User: Here is the target, small nuclear ribonucleoprotein E from Agaricomycotina: MSGRKVMVQPINIIFSHLQKHNRVAIWLYDNNDFRIEAYIIGFDEFMNVVLDDAEEVYDCGAKPGKEVPPRRELGRILLKGDNITLIQPVTA

And the starting nanobody: QVQLVESGGGLVQAGGSLRLSCTASGRTSSINVMAWFRQAPGKEREFLATVFLSSGRAYYMDSVKGRFTISRDKGKNTVYLQMDSLKPEDTAVYYCTAIDTGEPPGVYWGQGTQVTVSS

How does it sit?

Model: All structures and binding outcomes here are computed, not measured. Numbering is sequential along each chain, without an antibody scheme. The binder's framework and CDR2 cover the target's helical Phe15, Leu18 and Gln19. CDR2 also meets target Phe43, Asp44 and Glu45, while CDR3 reaches from target Ile41 and Gly42 to Val50, Ile77 and Leu78. This design is the first incumbent, the running best from which each mutant is made.

User: Take Ser54Gly+Ser55Thr in CDR2. Ser54 grazes target Glu45, and Ser55 hydrogen-bonds to it.

Model: The mutant ranks worse, with no reliable pose. Threonine's extra methyl may disturb that bond, though the edits aren't separated.

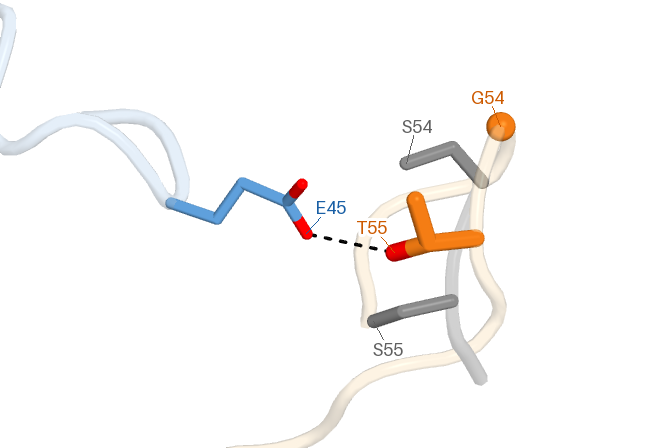
Ser54Gly+Ser55Thr by target Glu45, with old side chains gray, new ones orange and target residues blue. Dashes in these pictures mark polar contacts in a single prediction; the discussion ignores those that don't recur across predictions.

User: What about Asp100Met+Pro105Trp+Gly106Glu in CDR3? Pro105 rests on target Val50, Ile77 and Leu78; Asp100 skims Val50, and Gly106 skims Arg76.

Model: Predicted binding is weaker, and placement is uncertain. Three larger side chains may crowd the loop.

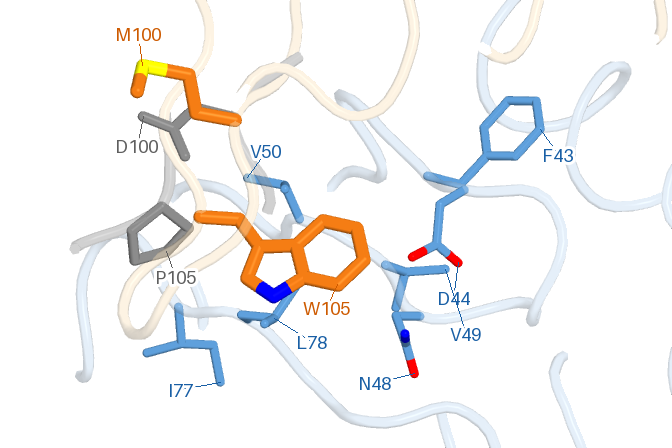
Asp100Met and Pro105Trp overlaid on the earlier pose, near target Val50, Ile77 and Leu78.

User: And Phe52Glu+Gly106Trp? Phe52 lies against target Phe43, Asp44 and Glu45, and Gly106 brushes Arg76.

Model: Predicted affinity decreases, again without a trustworthy pose. A carboxylate beside two target acids is plausibly repelled, though tryptophan could also contribute.

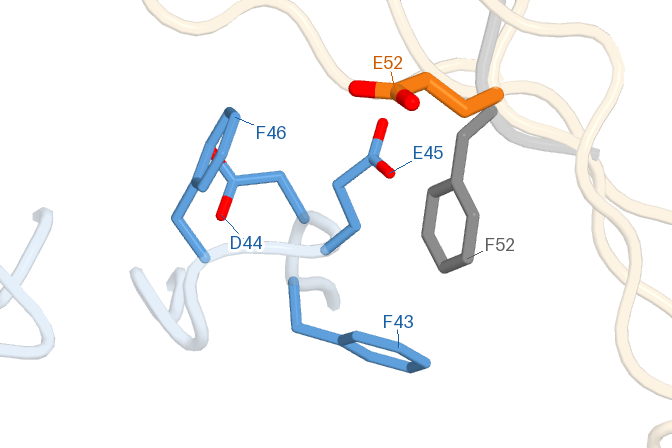
Phe52Glu overlaid on the earlier pose, beside target Phe43 to Phe46.

User: How does Asn32Thr+Ala58Thr+Val107Phe do? Only Val107 has a steady partner, target Ile41.

Model: It ranks better and becomes the incumbent. The pose shifts: Phe107 covers target Phe15, Leu18 and Gln19, Thr32 grazes Phe43, and Thr58 stays clear. Binder Ala35 and Phe37 gain target Phe15, while binder Phe37 and Phe47 leave Leu18. An aromatic ring suits this largely hydrophobic patch, but the three edits share the credit.

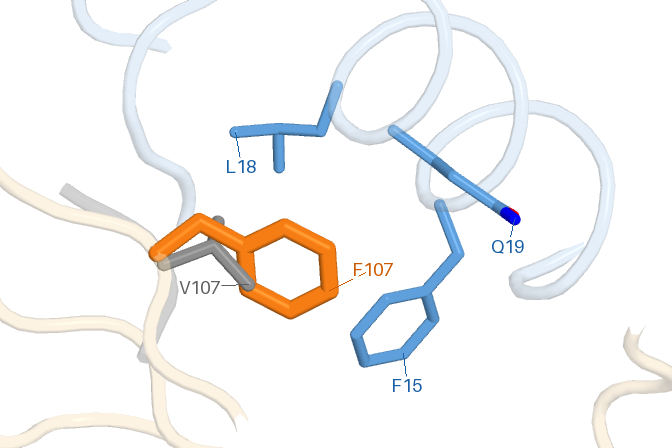
Val107Phe at target Phe15, Leu18 and Gln19, with the old binder overlaid on the new pose.

User: Now Glu103Arg+Pro104Asp+Phe107Val. Glu103 forms a salt bridge with target Arg76, Pro104 has no steady contact, and Phe107 covers that helical patch.

Model: Predicted binding is essentially unchanged, so the incumbent stays. Positions 103 and 104 make no steady contact, and Val107 keeps only target Leu18. A new salt bridge from binder Arg57 to target Glu45 may offset the losses.

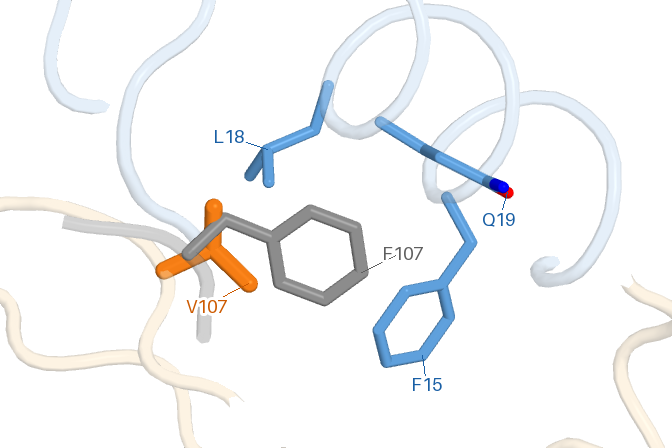
Phe107Val facing target Phe15, Leu18 and Gln19.

User: What of Val33Thr+Ser54Gly? Val33 lightly touches target Phe15 and Phe43, and Ser54 now hydrogen-bonds to Glu45.

Model: The modelled interaction gets stronger, and both edits are kept. Thr33 touches the same residues, Gly54 gives up the bond, and binder Arg57 settles against target Glu45. Glycine may let CDR2 adjust; its tolerance here casts suspicion on the earlier Ser55Thr.

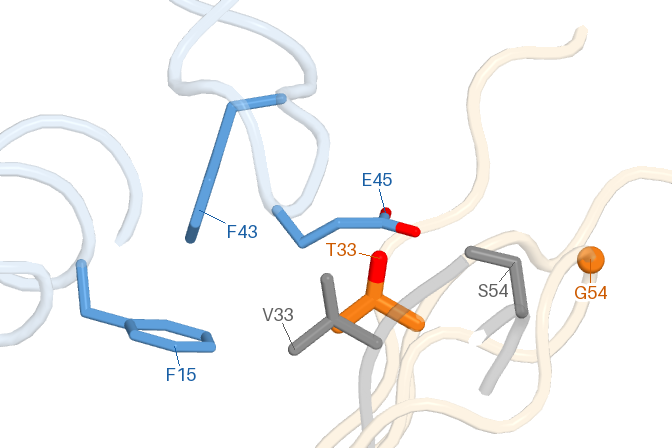
Val33Thr+Ser54Gly with target Phe15, Phe43 and Glu45.

User: Consider Thr33Ala+Met34Arg+Gly102Tyr. Thr33 brushes target Phe15 and Phe43, Gly102 brushes Arg76, and Met34 has no steady partner.

Model: It ranks about level, leaving the incumbent in place. None of the new residues holds a contact. Binder Thr32 gains a hydrogen bond to the target's Phe43 backbone while binder Glu103 loses its salt bridge, perhaps an even trade.

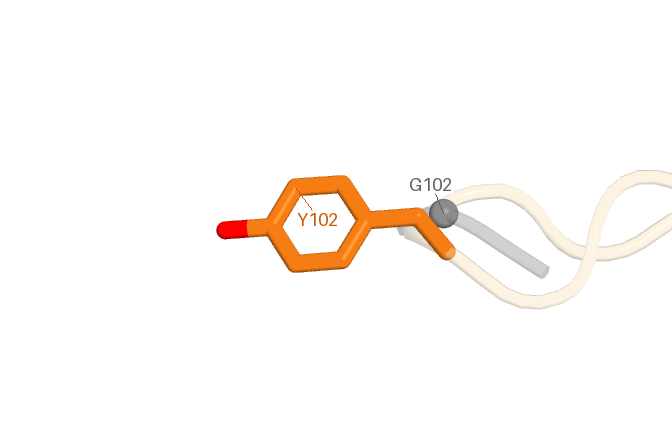
Gly102Tyr, with the old binder overlaid on the new pose and no target residue near enough to draw.

User: And Ile31Val+Pro104Arg, where neither old residue steadily touches the target?

Model: Predicted affinity increases, giving a new incumbent. Neither replacement makes steady contact, so the effect is probably indirect. Binder Thr32 bonds to the target's Phe43 backbone and meets Asp44, and binder Ile99 gains Gly42. The salt bridge to target Arg76 goes, so it looks dispensable.

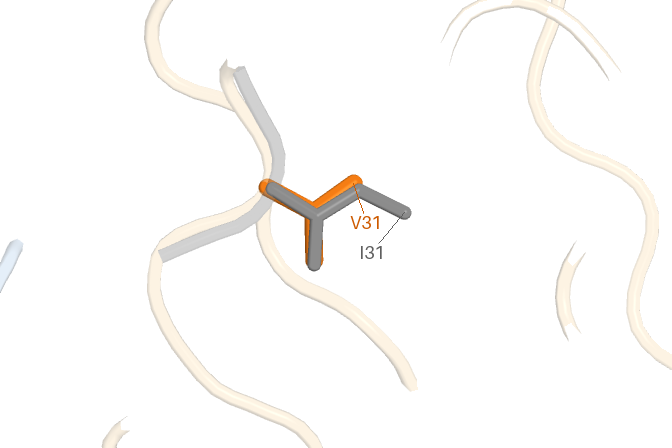
Ile31Val, with the old binder overlaid on the new pose and no target residue within drawing range.

User: Try Thr33Ala+Phe107Val. Thr33 skims target Phe15, and Phe107 spans Phe15, Leu18 and Gln19.

Model: This is a poorer predicted binder. Ala33 loses contact, and Val107 reaches only target Leu18. Reduced helix coverage is the likely cost; each edit appeared earlier in a neutral mutant, but with other changes that may have compensated.

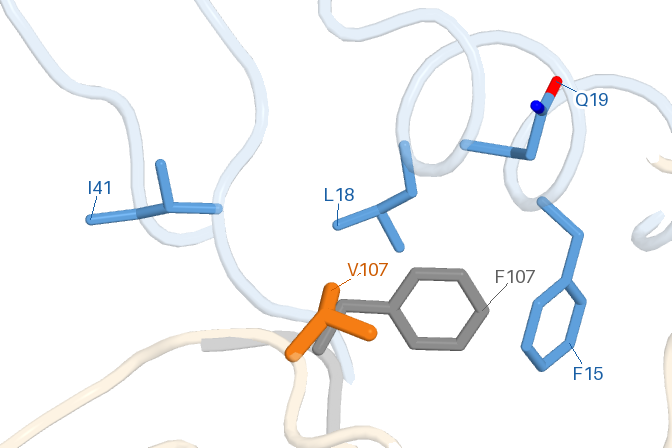
Phe107Val among target Phe15, Leu18, Gln19 and Ile41.

User: What about Thr33Ala+Gly106Glu+Phe107Leu? Thr33 and Phe107 sit as before, and Gly106 makes a backbone-to-backbone hydrogen bond with target Ile41.

Model: The modelled interaction gets weaker. Glu106 preserves the bond and Leu107 holds target Leu18 and Gln19, but positions 33 and 107 both lose target Phe15, which may explain the drop.

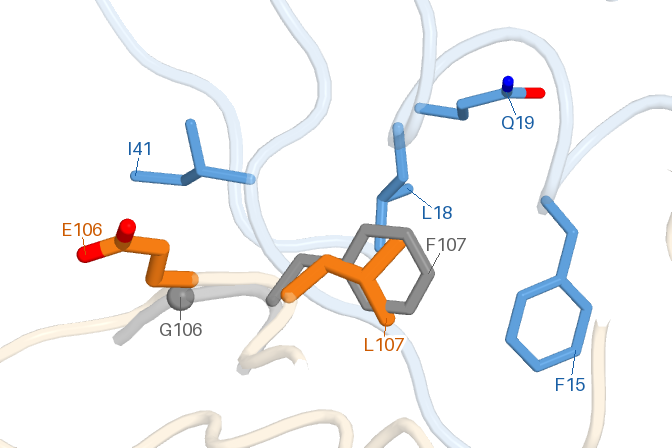
Gly106Glu and Phe107Leu near target Phe15, Leu18, Gln19 and Ile41.

User: Then Thr32Ile+Ala35Gly? Thr32 bonds to the target's Phe43 backbone and touches Asp44; Ala35 sits against Phe15.

Model: Predicted binding is much weaker, in a different pose. Ile32 still meets target Asp44 but has no hydroxyl for the bond, and Gly35 has no methyl for Phe15. Either loss could unseat the binder.

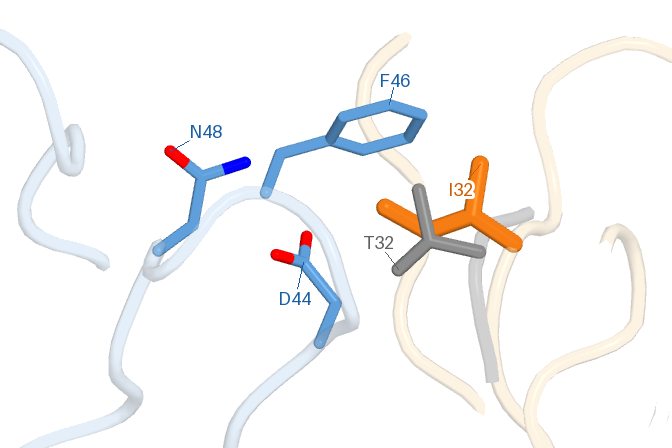
Thr32Ile near target Asp44, Phe46 and Asn48, with the old binder overlaid on the new pose.

User: How about Phe52Ile+Arg57Leu+Tyr59Val? Phe52 contacts target Ile11, Asp44 and Glu45, Arg57 grazes Glu45, and Tyr59 leans on Ile11.

Model: It ranks far worse and docks differently. Ile52 meets target Phe43 and Glu45, Val59 moves to Phe15, and Leu57 loses touch. The smaller aliphatic residues leave target Ile11, suggesting that the rings' reach matters.

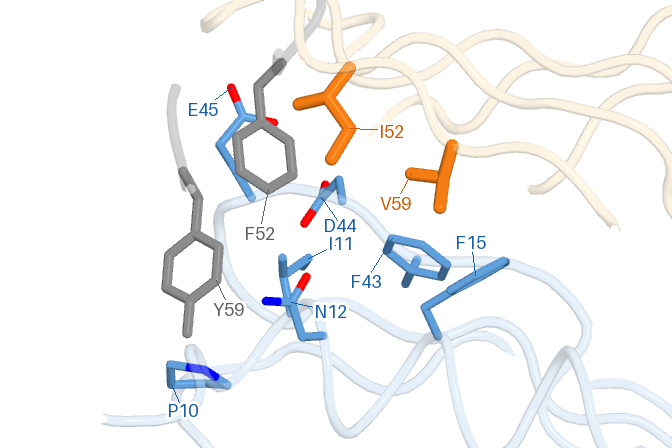
Phe52Ile and Tyr59Val with target Ile11, Phe15 and Phe43 to Glu45.

User: And Ile99Leu+Glu103Gly? Ile99 nestles among target Phe15, Leu18, Gly42 and Phe43, while Glu103 has no steady partner.

Model: Predicted affinity decreases sharply. Leu99 loses target Phe15, Gly103 just reaches Arg76, and binder Thr32 lets go of Phe43 and Asp44. Isoleucine's branching may fit this spot more closely, or glycine may loosen CDR3.

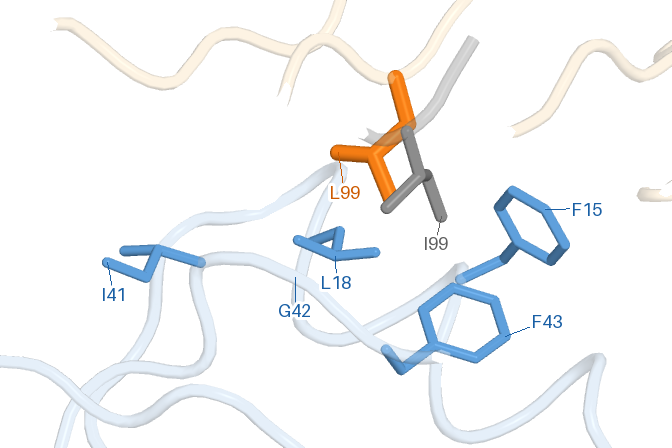
Ile99Leu amid target Phe15, Leu18 and Ile41 to Phe43.

User: What does Asp100Glu+Phe107Trp do? Asp100 brushes target Ile41, and Phe107 lies on Phe15, Leu18 and Gln19.

Model: The modelled interaction gets far weaker. Trp107 keeps those partners, but Glu100 makes no steady contact and binder Gly106 loses its bond to target Ile41. The extra bulk may displace the loop.

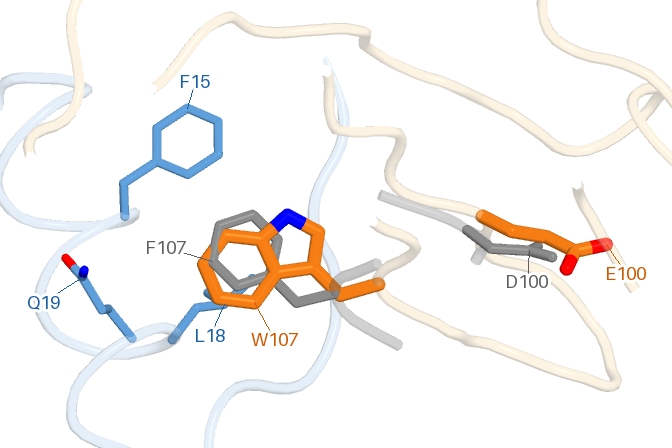
Asp100Glu+Phe107Trp by target Phe15, Leu18 and Gln19.

User: Take Thr101Gln+Pro105Val+Gly106Thr. Thr101 touches target Gly42, Phe43 and Val50; Pro105 touches Ile41, Val50 and Arg76; Gly106 bonds to the Ile41 backbone.

Model: This is a better predicted binder, and it takes over as incumbent. Gln101 lies against target Phe43 and hydrogen-bonds to its backbone, Val105 moves onto Leu18, and Thr106 comes free. Binder Thr32 and Ala35 lose their contacts, but binder Tyr59 bonds to the target's Glu45 backbone and binder Arg57 reaches Phe46. Glutamine's longer polar arm may replace Thr32 as an anchor, though no edit is isolated.

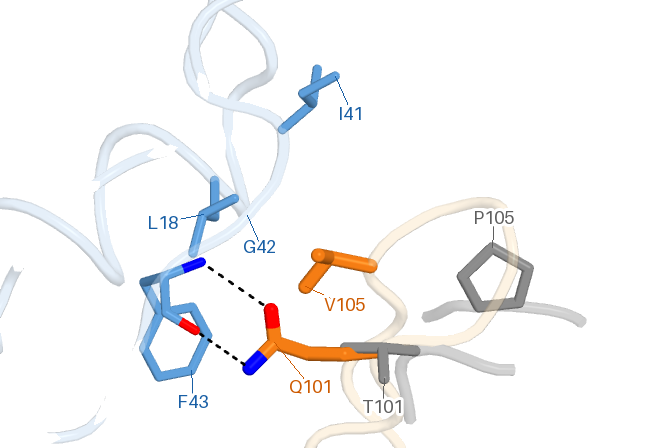
Thr101Gln and Pro105Val near target Leu18 and Ile41 to Phe43, with the old binder overlaid on the new pose.

User: And Thr33Ser+Val105Phe+Phe107Leu? Thr33 skims target Phe15 and Phe43, Val105 rests on Leu18, and Phe107 covers Phe15, Leu18 and Gln19.

Model: It ranks much worse, and the pose changes. Ser33 meets target Asp44, Phe105 lands on Asn48 and Leu78 to Lys80, and Leu107 goes to Val50. Both edited CDR3 positions abandon the helix, perhaps because the bulk is now misplaced.

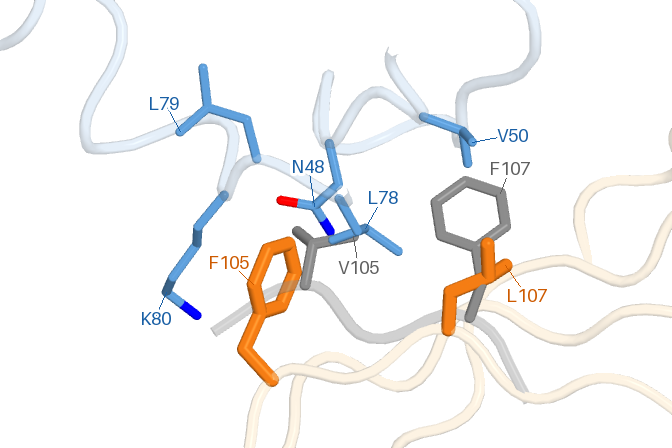
Val105Phe and Phe107Leu near target Asn48, Val50 and Leu78 to Lys80, with the old binder overlaid on the new pose.

User: What of Phe52Asn+Ser55His+Arg104Asn? Phe52 lies on target Ile11 and Phe43 to Glu45, Ser55 hydrogen-bonds to Glu45, and Arg104 now hydrogen-bonds to His21.

Model: Predicted binding is far weaker, with no dependable pose. Replacing a ring and two hydrogen-bonding residues together probably removes too much support.

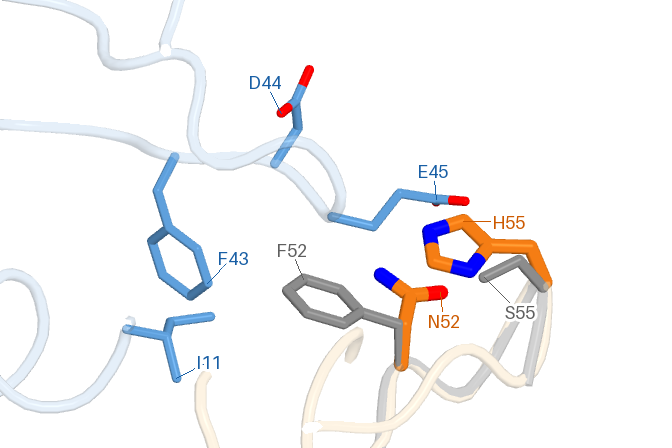
Phe52Asn and Ser55His overlaid on the earlier pose, by target Ile11 and Phe43 to Glu45.

User: Which design comes out best?

Model: The one carrying Ile31Val+Asn32Thr+Val33Thr+Ser54Gly+Ala58Thr+Thr101Gln+Pro104Arg+Pro105Val+Gly106Thr+Val107Phe. It ranks far better than the start, with a confidently predicted interface: QVQLVESGGGLVQAGGSLRLSCTASGRTSSVTTMAWFRQAPGKEREFLATVFLGSGRTYYMDSVKGRFTISRDKGKNTVYLQMDSLKPEDTAVYYCTAIDQGERVTFYWGQGTQVTVSS

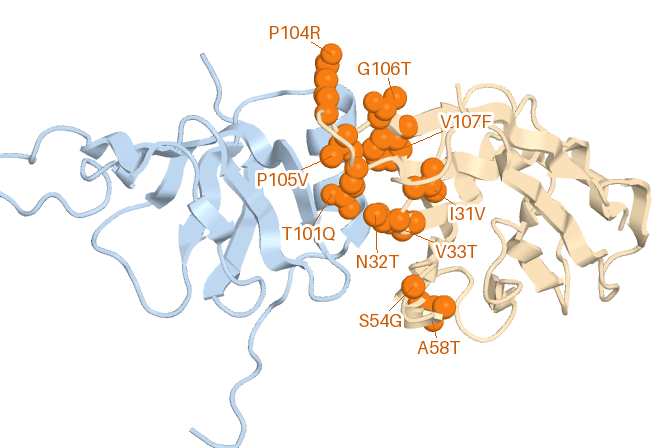
The final complex, target pale blue and binder pale orange, with changed side chains as orange spheres.

User: So what does this target want?

Model: The predictions favor hydrophobic cover on its Ile11, Phe15 and Leu18, supplied by binder Phe47, Thr50, Ile99, Val105 and Phe107. The target's Phe43 to Phe46 stretch suits aromatic rings at binder 52 and 59, plus hydrogen bonds: Gln101 to the Phe43 backbone, Tyr59 to the Glu45 backbone and Ser55 to Glu45. Binder Arg57 complements that acidic edge, and Arg104 reaches target His21.

Since the edits came in groups, the cautions are inferences. The predictions disfavor replacing binder Phe52 or Ser55, leucine at 99, large rings at 105, and leucine or tryptophan at 107, where valine is neutral at best.